# Substitutions in a minibinder against PTS sugar transporter subunit IIA

The target is PTS sugar transporter subunit IIA from Selenomonadaceae.

Target sequence: MKMIFVANEHLATALQESLAGYFDRPDTAAVDFCYPDHEAGTRRLAKILSEALDRNPAENFLILADTFGSTAYNETSLLLSRTGLSGRAVVVTGMNLPMAIKYYGLKDAVSLGYLHELQEDAAKESYAG

Starting binder: MPPKISTKEFQEVAAEVAKDFKDYNGNPEDQIRYFLGAPPEVLEEVLEKISRRRREELKKKRR

Here is the predicted structure of the unmutated complex.
Amino acid sequence: MKMIFVANEHLATALQESLAGYFDRPDTAAVDFCYPDHEAGTRRLAKILSEALDRNPAENFLILADTFGSTAYNETSLLLSRTGLSGRAVVVTGMNLPMAIKYYGLKDAVSLGYLHELQEDAAKESYAG
Amino acid sequence: MPPKISTKEFQEVAAEVAKDFKDYNGNPEDQIRYFLGAPPEVLEEVLEKISRRRREELKKKRR
Repeated sequence: MKMIFVANEHLATALQESLAGYFDRPDTAAVDFCYPDHEAGTRRLAKILSEALDRNPAENFLILADTFGSTAYNETSLLLSRTGLSGRAVVVTGMNLPMAIKYYGLKDAVSLGYLHELQEDAAKESYAG
Repeated sequence: MPPKISTKEFQEVAAEVAKDFKDYNGNPEDQIRYFLGAPPEVLEEVLEKISRRRREELKKKRR
């Protein structure tokens, strides 16, 4: 599956570059949602998704977002919903370098369905709290 | 240039580290569940083991 960093300002690009210090030429993309033109970020993300599907129509997406409720998170969630790709993607919040290393190192060993189950379990535990 | 890790090597060493924990059953998907919830020291152990393997490989080549 394709891993994509999304974040406000320049954090996505910075984490992508930091990850490349650990893995050899990691196959990732990064989208910086920069004020005041967040629509440019949304257009870049849409292009990245479209190009990945052109290369592999069965591609799935692992999207690492900076924080829940950020502009990058909200624009990504809206784009996935608007394009009908929500079932082809997992959006994980709280992105940092350790999480990027863990996800990139292990993403090819897990299915998208399993990652969706992990998200559902986490949401239930938060509410059961 | 420092040698970079592959995802295959990362997964092999991660499985090795995970064997020491009683909840690990050898399933690759349990690896990601375990590591996502583990404290930072566990990731550091994986990365340190990879670095150690690289240093030992270089020593063998220079003998």

All structures and binding effects described here are computed rather than measured.

## 1. N25E/R33E/P40D

Binder R33 hydrogen-bonds to target Y114, packs against L118 and forms a salt bridge with D121, while binder N25 and P40 make no steady contact. Should N25E/R33E/P40D be made, recognition is predicted to continue essentially unaltered, so the starting design remains the current lead. E33 keeps contact only with Y114, D40 grazes target P98 and K102, and E25 stays free. The D121 salt bridge appears dispensable, unless other changes offset its loss.

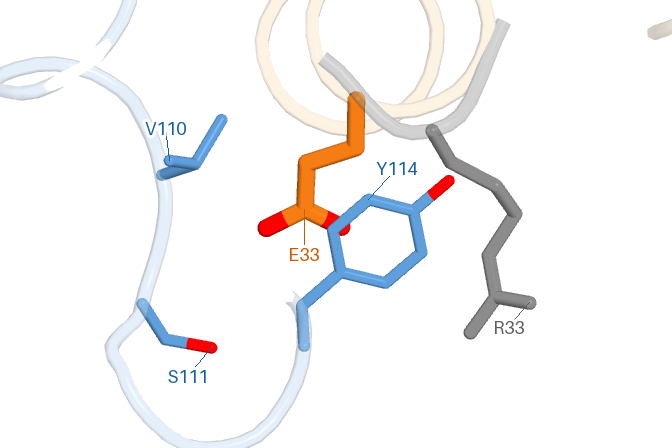
R33E near target V110, S111 and Y114, with the old binder laid onto the new pose (old side chain gray, new orange, target blue). In every panel, a dashed line is a polar contact in that particular model; the discussion ignores those that don't recur across predictions.

## 2. F10Y/L43V

Binder F10 packs against target F23, I101, G105 and L106, and binder L43 against P98, I101 and K102. What F10Y/L43V does is reduce predicted binding. No reliable pose emerges. An added hydroxyl or a shorter side chain could each disturb this largely nonpolar patch.

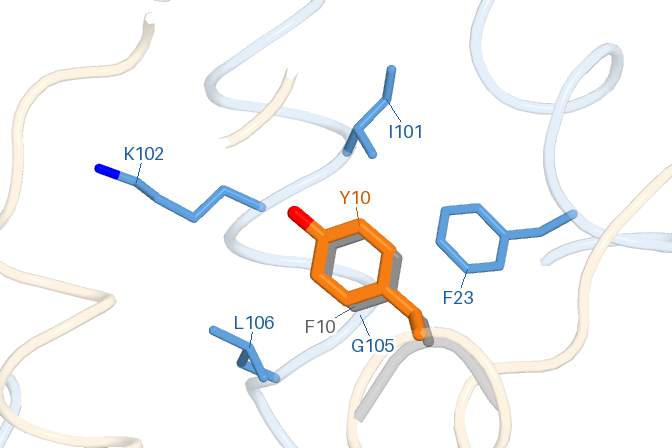
F10Y near target F23, I101, G105 and L106.

## 3. P28F/L43R

Binder P28 skims target A109 and V110, while binder L43 rests on P98, I101 and K102. In the event of P28F/L43R, affinity is expected to decrease sharply. The pose is uncertain, but arginine plausibly fits poorly against nonpolar residues and the positively charged K102.

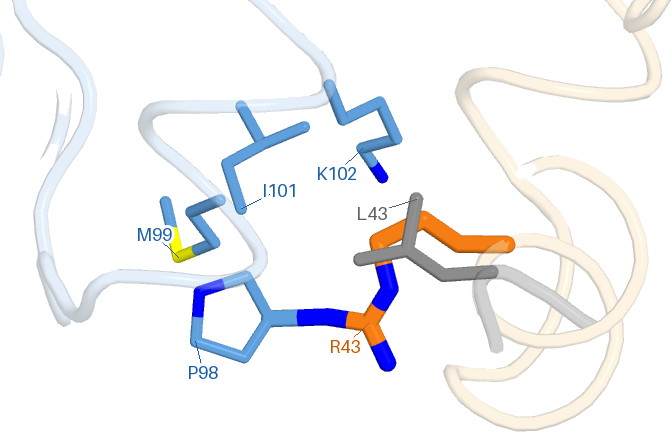
L43R near target P98, I101 and K102.

## 4. I32V/F35L

Binder I32 packs against target Y103, L106, V110 and Y114. Binder F35 contacts L106 and hydrogen-bonds to K102 through its backbone. With I32V/F35L introduced, predicted affinity holds steady, and the current lead stands. V32 contacts target L106, A109 and V110, L35 keeps L106, and the K102 bond passes to binder L36. Somewhat smaller hydrophobic residues seem adequate here.

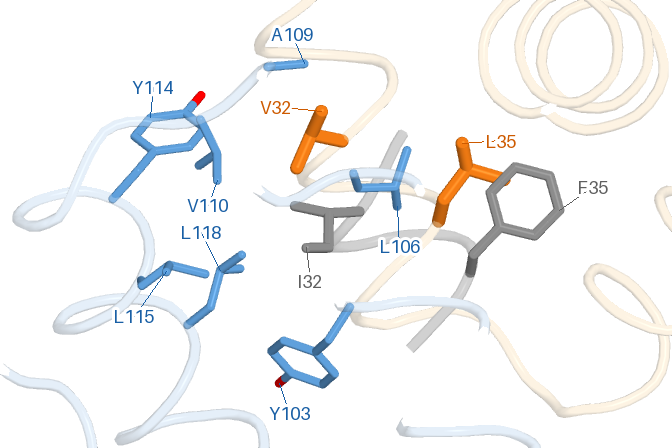
I32V/F35L near target Y103, L106, V110 and Y114.

## 5. I5M/T7V/I32A

Binder I5 makes a backbone hydrogen bond with target Y22 and touches F23, T7 touches target F23 and Y104, and I32 covers the patch around L106. The predicted effect of I5M/T7V/I32A is to keep affinity about unchanged, and the mutant is not adopted. M5 adds packing on target Y22 and V7 on G105, whereas A32 retains only L106. Gains and losses may cancel.

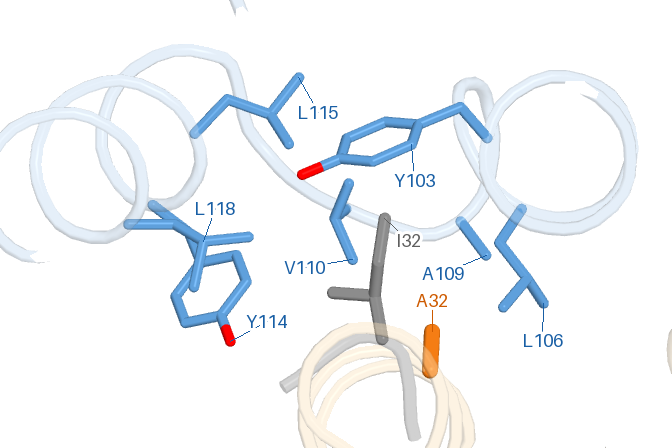
I32A near target Y103, L106, V110 and Y114.

## 6. I5M/P40D/L47I

Binder I5 lies against target Y22 and F23, binder L47 packs on Y22, and binder P40 has no steady partner. The model suggests that I5M/P40D/L47I leaves affinity higher than before, making this mutant the current lead. D40 forms a salt bridge with target K102 and packs on P98, M5 adds packing on Y22, and I47 retains Y22. Charge pairing and fuller ring coverage probably help, although I5M and P40D each appeared earlier in a neutral mutant.

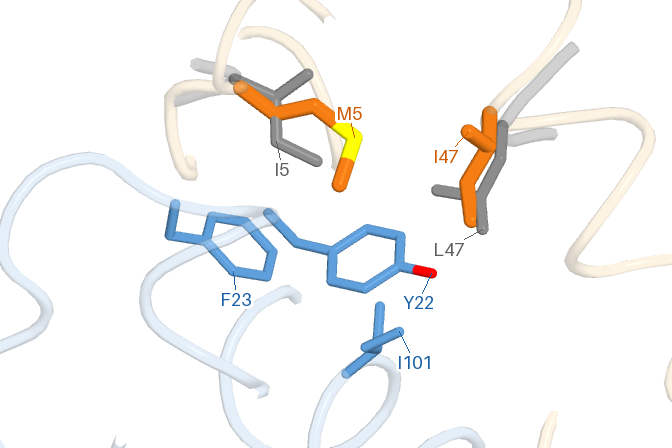
I5M/L47I near target Y22, F23 and I101.

## 7. E29R/L43Y

Binder E29 hydrogen-bonds to target S111, including its backbone, and packs against V110 and Y114. Binder L43 sits beside target I101. Should E29R/L43Y be made, predicted recognition deteriorates greatly. R29 only grazes Y114, probably because arginine cannot replace a hydrogen-bond acceptor. Y43 keeps the leucine's partners, though its bulk may be costly.

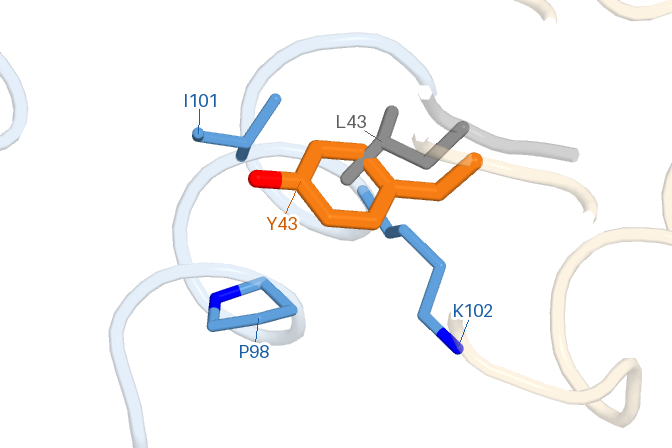
L43Y near target P98, I101 and K102.

## 8. A14S/I32A

Binder A14 lightly touches target L106, and binder I32 packs against Y103, L106, V110 and Y114. What A14S/I32A does is weaken modelled binding. S14 has no steady contact, and A32 only brushes L106 and V110. Lost hydrophobic coverage is a likely cause, perhaps masked in mutant 5 by the accompanying substitutions.

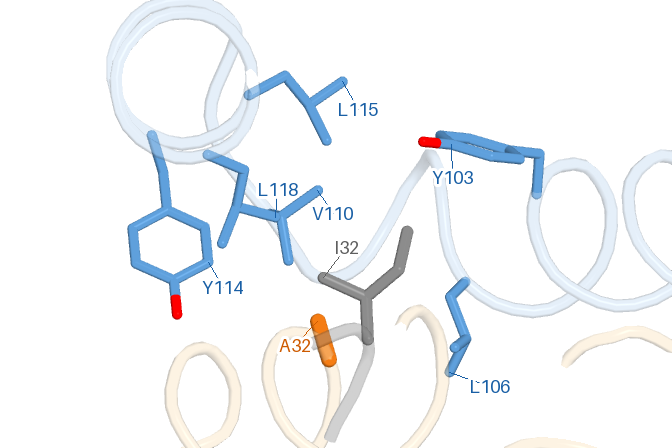
I32A near target Y103, L106, V110 and Y114.

## 9. K4E/A38I/L43A

Binder K4 hydrogen-bonds to the target A20 backbone and lies along G21 through D24. Binder A38 grazes target K102, and binder L43 packs against it. In the event of K4E/A38I/L43A, predicted affinity drops steeply. No dependable pose results. E4 may repel target D24, and A43 may leave a gap.

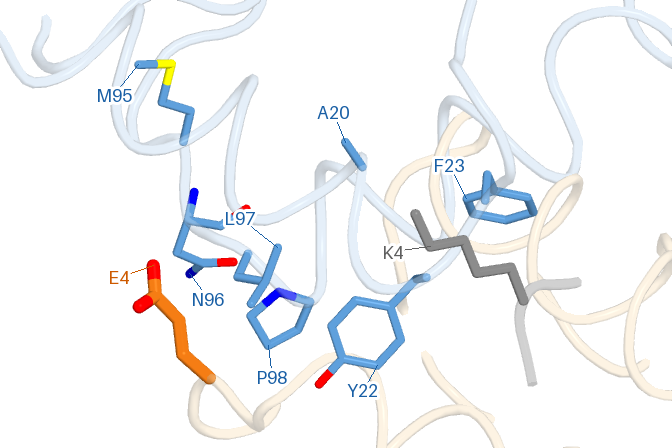
K4E near target A20, Y22 and F23, with the mutant laid onto the earlier design's pose.

## 10. E29M/L36D

Binder E29 bonds to target S111, and binder L36 packs against K102 and Y103. With E29M/L36D introduced, computed affinity falls substantially. The binder's placement is unresolved. Methionine cannot reproduce the carboxylate's hydrogen bonds, and aspartate puts charge against an aromatic ring, so either could be responsible.

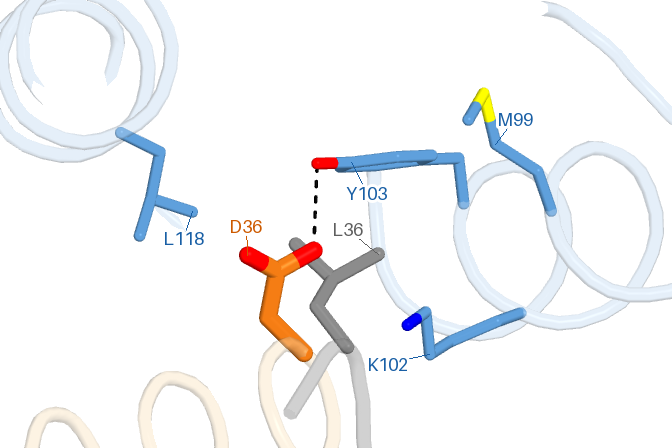
L36D near target K102, Y103 and L118.

## 11. Q11H/L36R/I47F

Binder Q11 bonds to the target G105 backbone and touches L106. Binder L36 contacts target K102 and Y103, and binder I47 contacts Y22. The predicted effect of Q11H/L36R/I47F is much lower affinity. No convincing pose is found. Charge at position 36 is again a suspect, although the other substitutions may contribute.

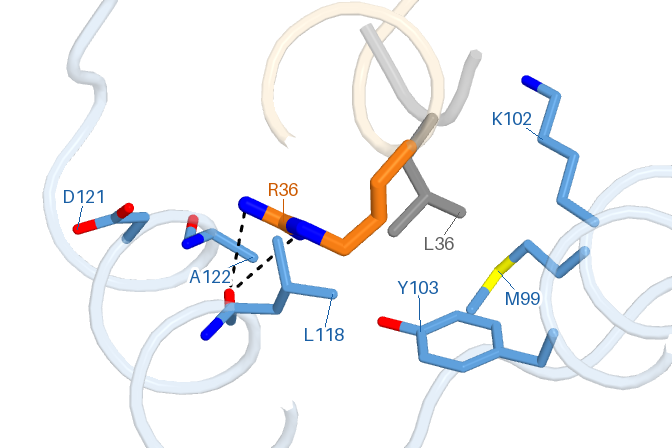
L36R near target K102, Y103 and L118.

## 12. E29R/L36P

Binder E29 and L36, both in the second helix, engage target S111 and Y103 respectively. The model suggests that E29R/L36P leaves affinity far lower than before. The pose is unreliable. Proline may distort the helix, while arginine removes the acceptor facing S111.

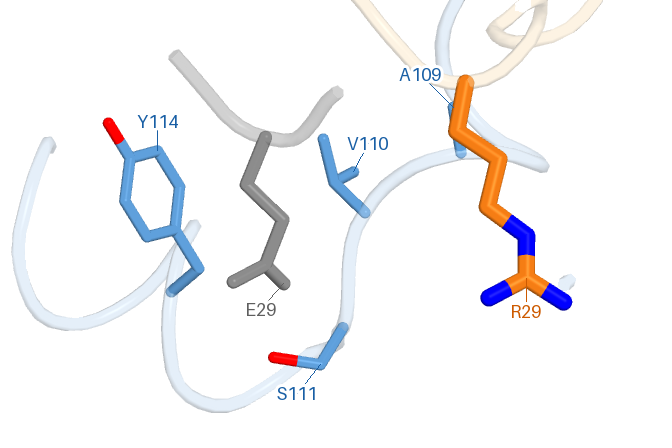
E29R near target V110, S111 and Y114, with the mutant laid onto the earlier design's pose.

## 13. T7V/Q31M

Binder T7 packs against target F23 and Y104, and binder Q31 against L106. Should T7V/Q31M be made, recognition is predicted to improve, and this mutant becomes the current lead. The partners are unchanged, so new contacts do not explain the gain. Both substitutions replace polar groups with nonpolar ones, which probably suit these hydrophobic neighbors better.

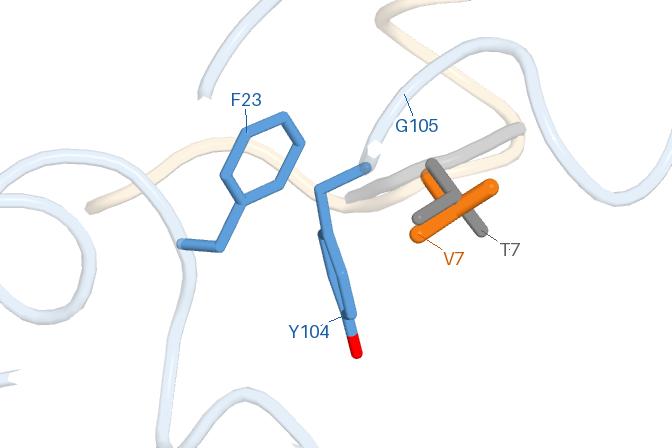
T7V near target F23, Y104 and G105.

## 14. K4E/L43F

Binder K4 runs along target A20 through D24, and binder L43 contacts P98, I101 and K102. What K4E/L43F does is greatly reduce predicted binding. E4 loses the A20 bond and only brushes Y22. F43 keeps the leucine's partners, but binder F35 and D40 lose packing. Repulsion from target D24 and crowding by the ring are both plausible.

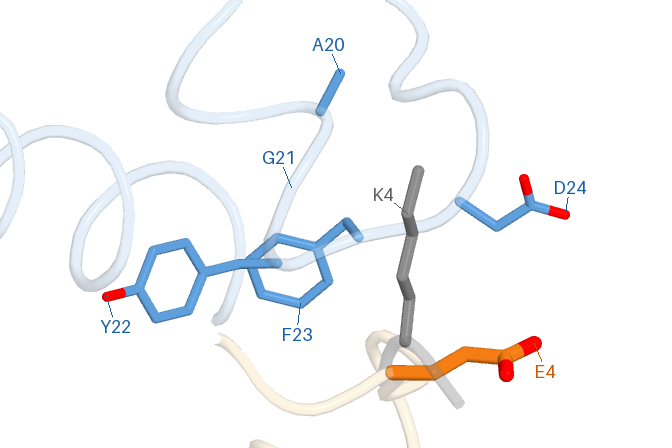
K4E near target A20, Y22, F23 and D24.

## 15. F10Q/I32V

Binder F10 covers target F23, I101, G105 and L106, and binder I32 also packs around L106. In the event of F10Q/I32V, affinity is expected to decrease markedly. No trustworthy pose emerges. Because I32V was tolerated in mutant 4, the polar glutamine at position 10 is the likelier cause.

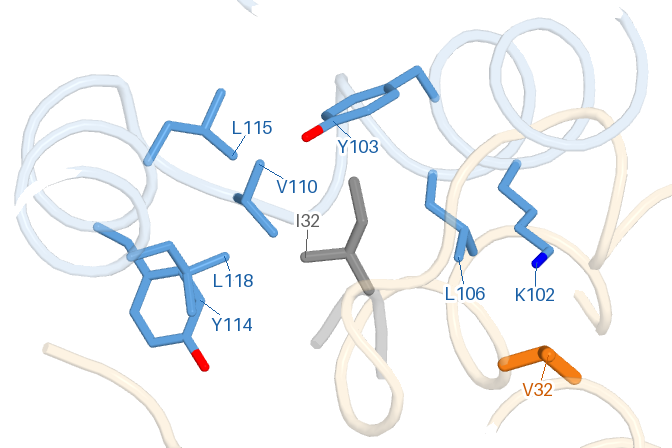
I32V near target Y103, L106 and V110, with the mutant laid onto the earlier design's pose.

## 16. P3F/Q11R

Binder P3 has no steady contact, and binder Q11 hydrogen-bonds to the target G105 backbone. With P3F/Q11R introduced, predicted affinity rises, and the mutant becomes the current lead. F3 grazes target G21, while R11 gives up the bond and lightly touches G105, L106, D108 and A109. Attraction to D108 is possible, but these faint contacts do not explain the gain.

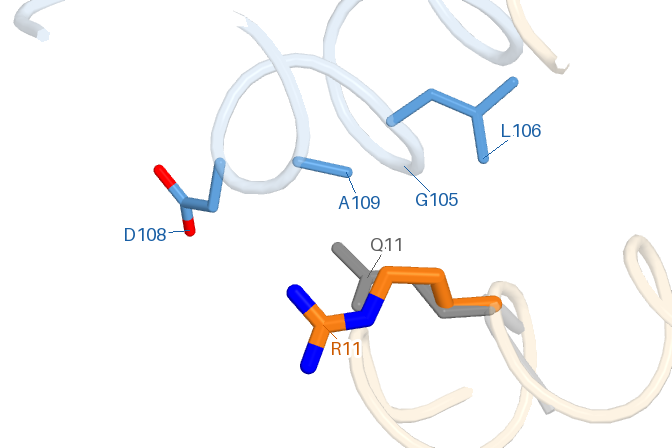
Q11R near target G105, L106, D108 and A109.

## 17. V7T/I32A/R33E

Binder V7 packs on target F23 and Y104, binder I32 on Y103 and L106, and binder R33 on L118. The predicted effect of V7T/I32A/R33E is lower affinity. T7 keeps its partners, A32 only skims L106 and V110, and E33 shifts to Y114. Binder M31 also loses target L106, and binder D30 its bond to Y114. Weaker hydrophobic packing is a reasonable explanation.

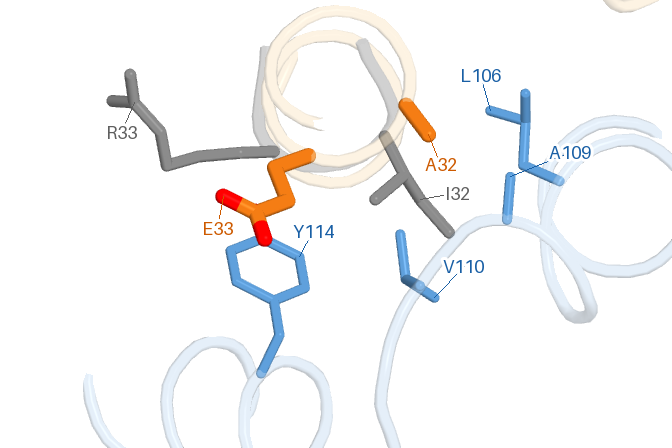
I32A/R33E near target L106, V110 and Y114, with the old binder laid onto the new pose.

## 18. D30S/L36F

Binder D30 hydrogen-bonds to target Y114, and binder L36 packs against Y103. The model suggests that D30S/L36F leaves affinity lower than before. S30 makes no steady contact. F36 additionally reaches target K102 and L118, but binder I32 loses Y103 and binder E29 loses its bond to the S111 backbone. The larger ring may displace neighbors, compounding the loss of the D30 bond.

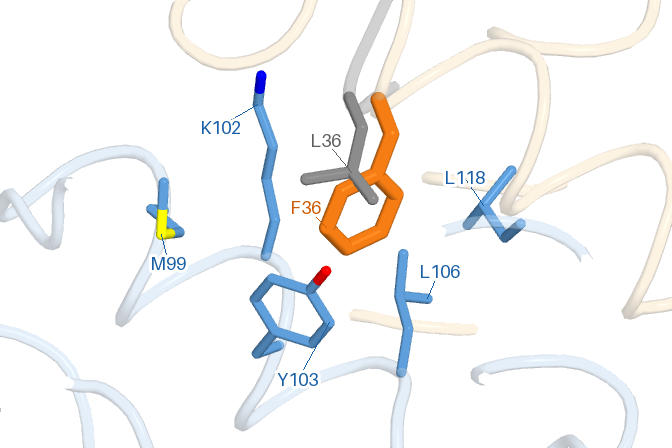
L36F near target K102, Y103 and L118.

## 19. K4M/P28A/L43Q

Binder K4 bonds to target A20, binder P28 grazes A109, and binder L43 packs on P98, I101 and K102. Should K4M/P28A/L43Q be made, predicted recognition deteriorates severely. The pose is undetermined. M4 cannot make lysine's side-chain hydrogen bond, and Q43 brings polarity into a hydrophobic contact, so both may matter.

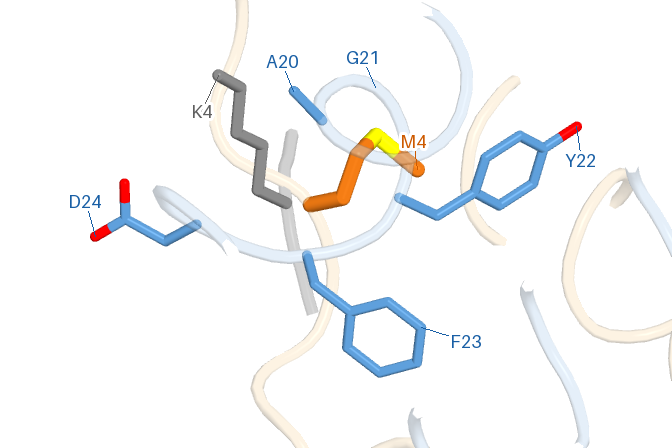
K4M near target A20, Y22, F23 and D24.

## Final design and target preferences

The best design is mutant 16, which carries P3F/I5M/T7V/Q11R/Q31M/P40D/L47I. It has a confidently modelled interface and is predicted to bind far better than the starting design.

Final binder: MPFKMSVKEFREVAAEVAKDFKDYNGNPEDMIRYFLGAPDEVLEEVIEKISRRRREELKKKRR

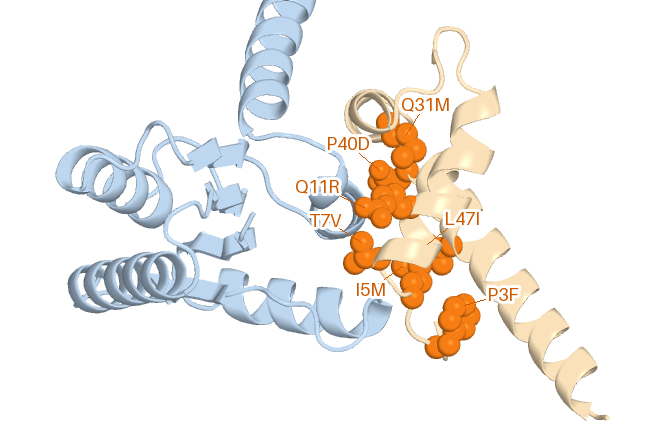
The final complex, with the target pale blue, the binder pale orange and side chains that differ from the start as orange spheres.

The predictions favor a hydrophobic center. Binder F10 and L43 cover the surface around target I101, M5, V7 and I47 meet target Y22, F23 and Y104, and binder M31, I32, F35 and L36 cover target Y103 and L106. Valine at 32 with leucine at 35 is tolerated.

Around this center, the predictions favor matched polar groups: binder K4 at the target A20 backbone, E29 at target S111, D30 at target Y114 and D40 at target K102. Binder F3 and R11 accompany a predicted gain, but their roles are unclear.

They disfavor polar groups at binder position 10, alanine at 32, and replacement of K4, E29, L36 or L43. Because substitutions were always combined, these assignments are inferences. In particular, every K4 substitution came with a change at L43, and every E29 substitution with one at L36 or L43, making the two leucines the most consistently supported residues to retain.